Client: The target is DNA sulfur modification protein DndE, with this sequence: MSIETVRISEKAKRQLIAVKQRTGIEHWNVLCRWAFCLSLADDTLPSEATIPLDSNVEMTWRTFGGEHHEMYLALLKHRTYVEKKGTTQDSLGTQFKLHLHRGIGMLATSKDLIE

The starting minibinder is: KLLILAMKMDDKLEEMGVGLSDLSLDEFKKLFEETKEEVGIEDPDFKEVVKEMRAEFEDIYKKSEDDGDNSAVAAVALRQVVVKYYKRYKRRKQ

Consultant: Every structure and outcome here is a computed prediction, not an experimental measurement.

Client: The binder's R79, in helix 5, lies against target W34, C37 and Y72, hydrogen bonds to that tyrosine and sits near target R33. Is the design a worse binder after R79P?

Consultant: No, it is predicted to bind better and becomes the running best. P79 rests against target R33, W34 and C37, while the backbones of binder A74 and V76 gain hydrogen bonds to target H68. Removing a positive charge beside another probably helps, and proline can suit a helix's first turn.

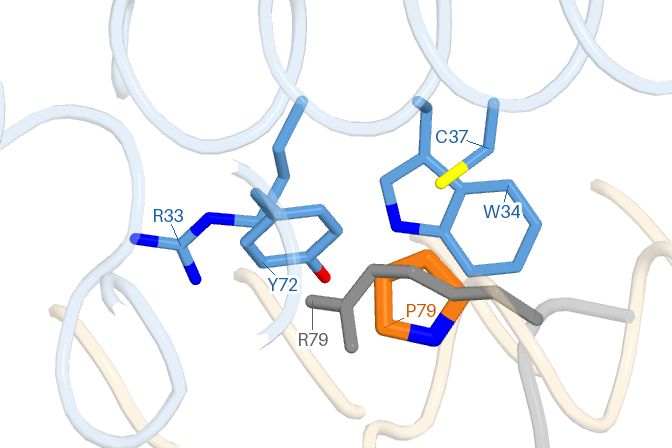
R79P is shown with the old side chain gray, the new one orange, and target R33, W34, C37 and Y72 blue. These views use one predicted model apiece and draw its polar contacts as dashes; the text goes by what most predictions agree on, which may be fewer bonds.

Client: Binder A6, in helix 1, touches target W34, and the binder's loop residue L20 grazes target E67. What is the net effect of A6S with L20K?

Consultant: A net loss in predicted binding, with no reliable placement on the target. A hydroxyl may suit the tryptophan ring less than a methyl does, but either substitution could be responsible.

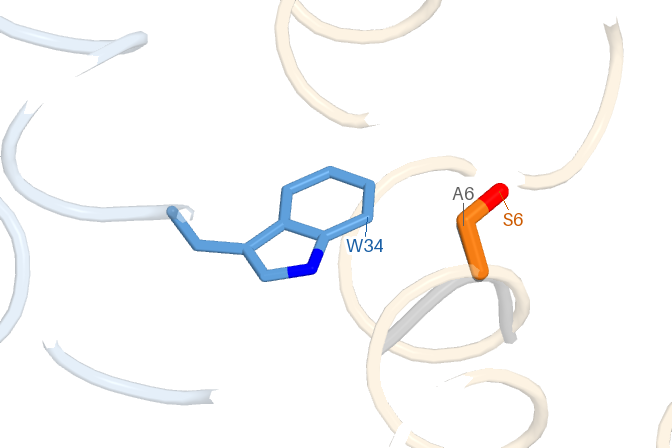
A6S is shown beside target W34.

Client: Binder K1 touches target E115. Binder D10, in helix 1, meets target V30, forms a salt bridge with target R33 and hydrogen bonds to target W34. K1H with D10I: good idea or bad for binding?

Consultant: Bad idea; predicted binding drops sharply. The bound arrangement is uncertain. Isoleucine can make neither of the aspartate's polar bonds, a likely cause, though K1H may contribute.

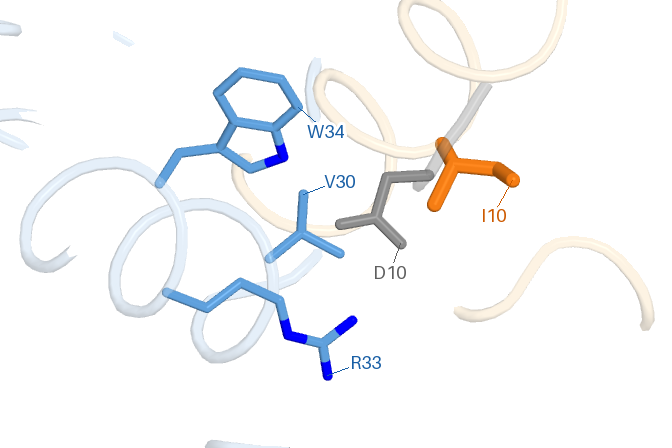
D10I is laid onto the earlier pose beside target V30, R33 and W34.

Client: Binder D11, in helix 1, contacts target I25 and hydrogen bonds to the backbone of target E26 and H27. Tell me whether D11T leaves binding better or worse than the running best.

Consultant: Worse, by prediction, and no dependable pose emerges. Threonine is uncharged and branches close to the helix, so it probably cannot hold that target loop as a carboxylate does.

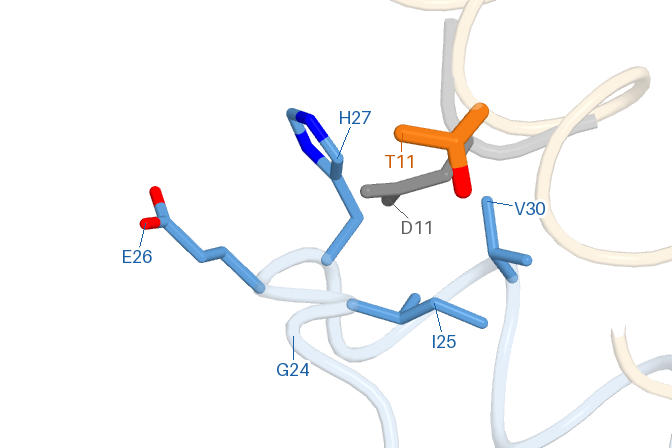
D11T appears with target I25, E26 and H27.

Client: This step pairs D10V, at the aspartate bonded to target R33 and W34, with G19N, at a loop glycine that brushes target E67. Does it bind worse than the running best?

Consultant: Yes, it is predicted to bind far worse. Its contacts cannot be read with confidence. Valine, like isoleucine, would leave target R33 without this charged partner, although the effect of G19N cannot be separated out.

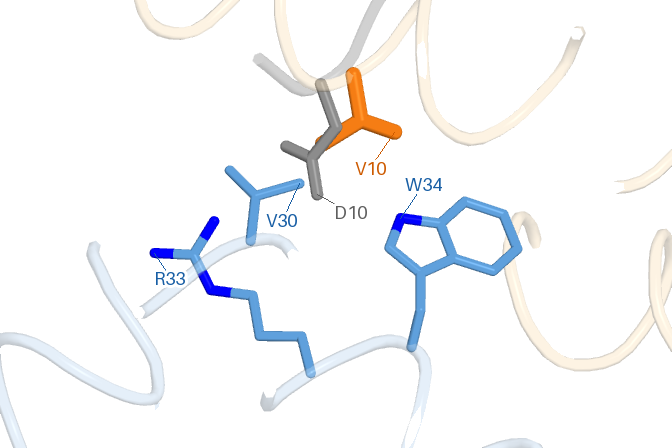
D10V is shown with target V30, R33 and W34.

Client: Binder L3 and A6, both in helix 1, lean on target W34. What is the net effect of L3K with A6P?

Consultant: A large net loss in computed binding, without a trustworthy pose. Lysine brings charge to a hydrophobic contact, and a proline beyond the first turn may break the helix. Either could account for it.

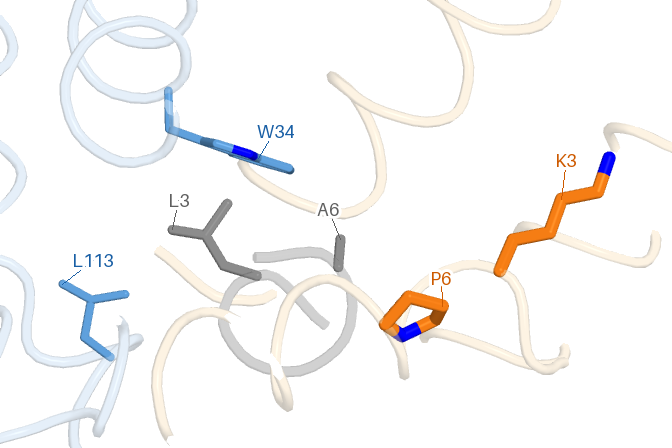
L3K and A6P are laid onto the earlier pose near target W34 and L113.

Client: Binder E14, in helix 1, touches target H27 and V30, hydrogen bonds to target N29 and, like binder D10, pairs with target R33. D10P with E14H: good idea or bad?

Consultant: Bad idea; modelled binding falls steeply, and the pose is unresolved. Both acidic partners of target R33 disappear, and proline probably distorts the helix as well.

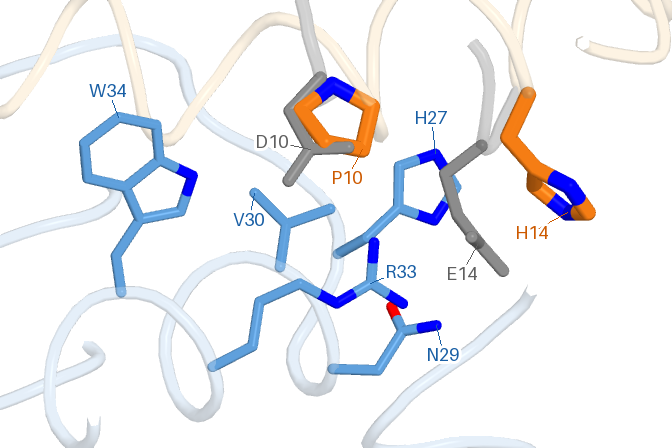
D10P and E14H are laid onto the earlier pose with target H27, N29, V30, R33 and W34.

Client: Binder L78, in helix 5, sits against target W34. Tell me whether L78V leaves binding better or worse.

Consultant: Worse in the prediction, with no clear placement. Valine stays hydrophobic but is shorter and branches earlier, so shape or reach toward the ring probably matters.

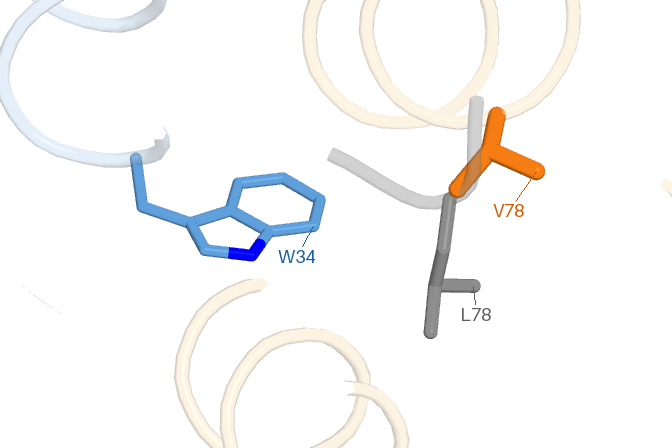
L78V is shown next to target W34.

Client: In helix 1, binder K8 hydrogen bonds to the backbone of target T23, and binder E15 sits near the like charge of target E26. Is binding worse after K8Y with E15Y?

Consultant: Yes, it is expected to be worse, and the pose is doubtful. Any relief of repulsion may be outweighed by losing the lysine's hydrogen bond or by fitting in two bulky rings.

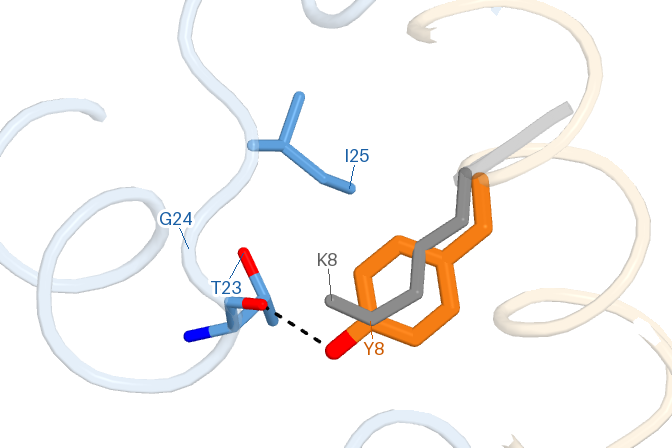
K8Y appears beside target T23, G24 and I25.

Client: What is the net effect of A6V alone, at the alanine touching target W34?

Consultant: No net effect on predicted binding, so the running best keeps alanine. V6 still meets target W34. Binder E15 gains a hydrogen bond to target H27, while the backbone bonds to target H68 are lost. A somewhat larger nonpolar group seems tolerated here.

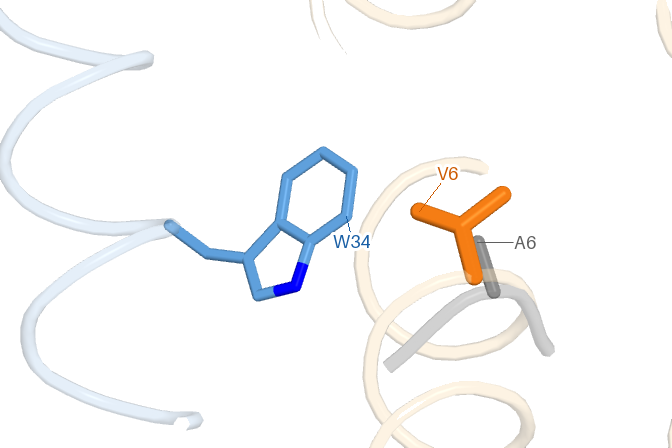
A6V is shown against target W34.

Client: Binder I4, in helix 1, touches target T23, and binder D11 holds the backbone of target E26 and H27. I4W with D11L: good idea or bad?

Consultant: Bad idea; computed binding drops, leaving no credible pose. Leucine's side chain cannot accept hydrogen bonds, which fits the loss with D11T, though the bulky tryptophan may also interfere.

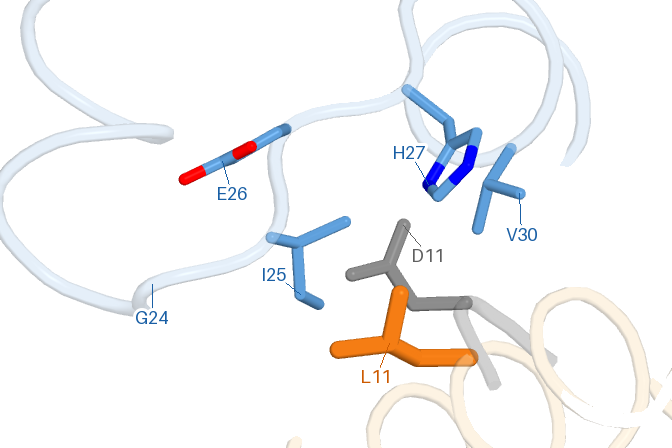
D11L is shown with target I25, E26 and H27.

Client: Binder A75, in helix 4, skims target H68, and binder V82, in helix 5, contacts target W34. Tell me whether A75Q with V82M leaves binding better or worse.

Consultant: Neither; predicted binding looks about equal, and the running best stays. Q75 still only skims target H68, and M82 keeps the contact with target W34. Binder K87 loses a salt bridge to target D43 while binder E15 gains a hydrogen bond to target H27, perhaps an even trade.

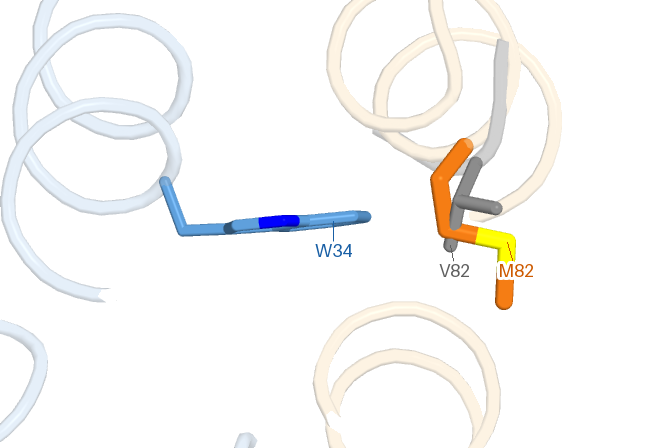
V82M appears next to target W34.

Client: Binder D11 grips the target loop at E26 and H27, and binder L78 rests on target W34. Is binding worse after D11G with L78P?

Consultant: Yes, far worse by prediction, and no convincing complex results. Glycine removes the carboxylate and may loosen helix 1, while proline lacks leucine's reach. Both positions already look sensitive when changed alone.

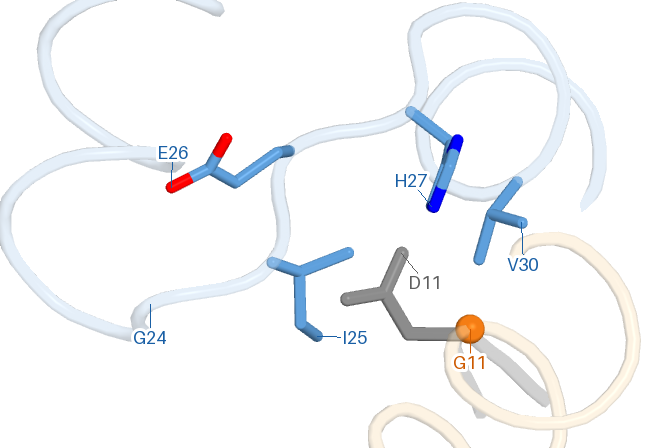
D11G is shown near target I25, E26 and H27.

Client: Binder I4 contacts target T23, and binder A6 contacts target W34. What is the net effect of I4L with A6G?

Consultant: A large net gain in predicted binding, so both join R79P in the running best. L4 keeps target T23 and also reaches target L113, while G6 hardly touches target W34. Binder L3 adds a contact with target D112, binder M7 adds one with target L31, and binder E15 hydrogen bonds to target H27. Helix 1 may be seating more snugly, but neither substitution can take the credit alone.

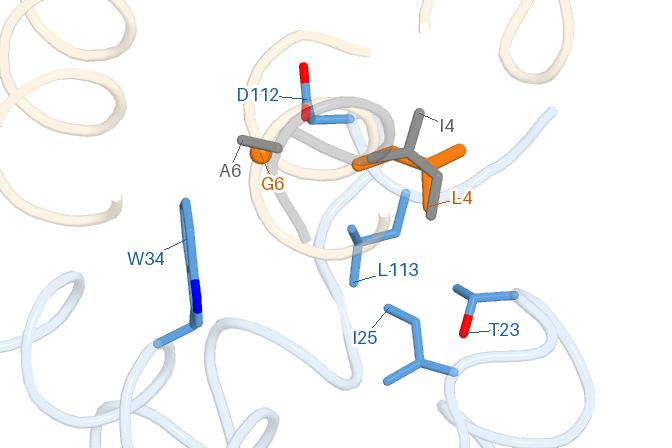
I4L and A6G are shown with target T23, I25, W34, D112 and L113.

Client: Binder Y86, in helix 5, lies against target L38 and D112. Y86W: good idea or bad?

Consultant: Neither, really. Modelled binding holds steady, and tyrosine stays. W86 keeps the contact with target L38 but not with target D112, suggesting that either aromatic ring covers this patch adequately.

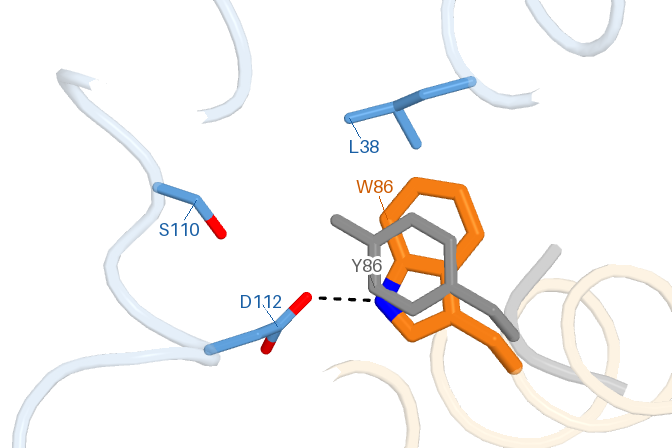
Y86W appears with target L38, S110 and D112.

Client: Binder G6 scarcely reaches target W34, while binder L78 presses on it. Tell me whether G6S with L78F leaves binding better or worse than the running best.

Consultant: Much worse, according to the prediction. Both new side chains touch target W34, but binder M7 loses target L31 and binder Q80 loses target M71. Added bulk around the tryptophan may push neighboring contacts apart. Since A6V is tolerated in an earlier design, size at binder position 6 is unlikely to be the whole explanation.

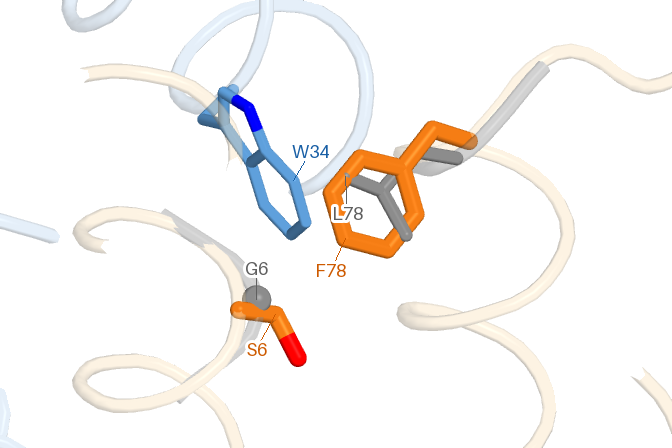
G6S and L78F are shown around target W34.

Client: Binder L2, in helix 1, hydrogen bonds through its backbone to target D112, and binder F46, in helix 3, has no lasting target contact. Is binding worse after L2I with F46E?

Consultant: No, it is predicted to be better, and both substitutions enter the running best. Neither I2 nor E46 touches the target consistently, so the contacts do not explain the gain.

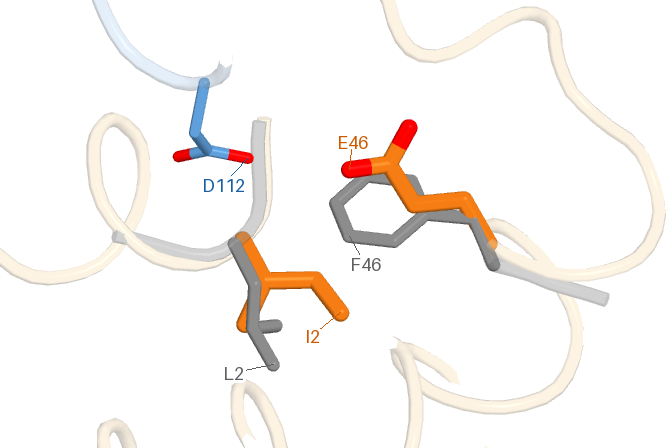
L2I and F46E are shown with target D112.

Client: Binder K1 touches target E115. Binder E14 lies against target H27, N29 and V30, hydrogen bonds to that asparagine and forms a salt bridge with target R33. What is the net effect of K1H with E14F?

Consultant: A large net loss in expected binding. The binder shifts, and neither new residue keeps a stable contact. Binder P79 loses target R33, and binder Q80 loses target M71. The glutamate's polar bonds probably help fix the pose, though K1H may share the blame.

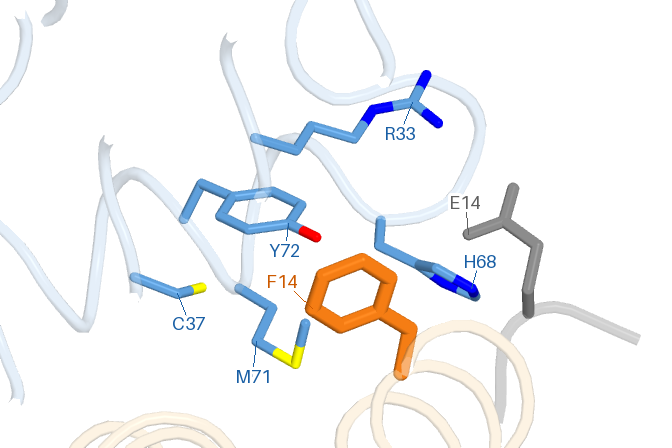
E14F is shown with the old binder laid onto the new pose, alongside target R33, C37, H68, M71 and Y72.

Client: Binder D10 and E14 both pair with target R33, and hydrogen bond to target W34 and N29 respectively. D10L with E14N: good idea or bad?

Consultant: Bad idea; predicted affinity falls a long way. L10 still touches target V30 and W34 but makes no polar bonds, and N14 only grazes target H27. Binder D11 also loses its bonds to the target backbone. Nonpolar contact apparently cannot replace this charged network.

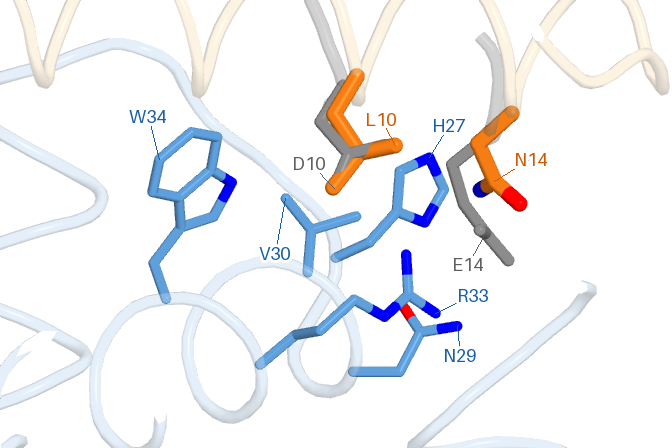
D10L and E14N appear with target H27, N29, V30, R33 and W34.

Client: Which design is best overall?

Consultant: The one carrying L2I, I4L, A6G, F46E and R79P. It is predicted to bind far better than the start, with a confidently modelled interface. Its sequence is: KILLLGMKMDDKLEEMGVGLSDLSLDEFKKLFEETKEEVGIEDPDEKEVVKEMRAEFEDIYKKSEDDGDNSAVAAVALPQVVVKYYKRYKRRKQ

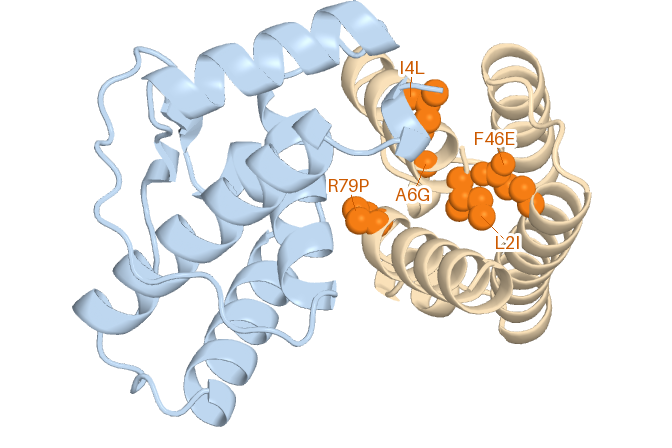
The whole final complex is shown with the target pale blue, the binder pale orange and the side chains that differ from the start as orange spheres.

Client: What does this target want from a binder?

Consultant: The predictions favor an acidic stripe along binder helix 1: D10 and E14 to pair with target R33, and D11 to hold the backbone of target E26 and H27. Every variant replacing one of these fares worse, although only D11 is changed alone.

They also favor a fitted hydrophobic surface around target W34, supplied by binder L3, M7, L78, P79 and V82. At binder position 79, close to target R33, proline is preferred to arginine, and at 78 leucine is preferred to valine. Binder L4, reaching target T23 and L113, is favored together with G6. Binder I2 and E46 are likewise favored as a pair, for no evident structural reason. There is latitude at binder position 82 for valine or methionine, and at 86 for tyrosine or tryptophan.

The predictions argue against removing the three carboxylates or shortening binder L78. Less certainly, because the evidence comes from paired substitutions, they also disfavor proline inside helix 1, lysine at binder position 3, serine at 6, tyrosines at 8 and 15, and phenylalanine at 78.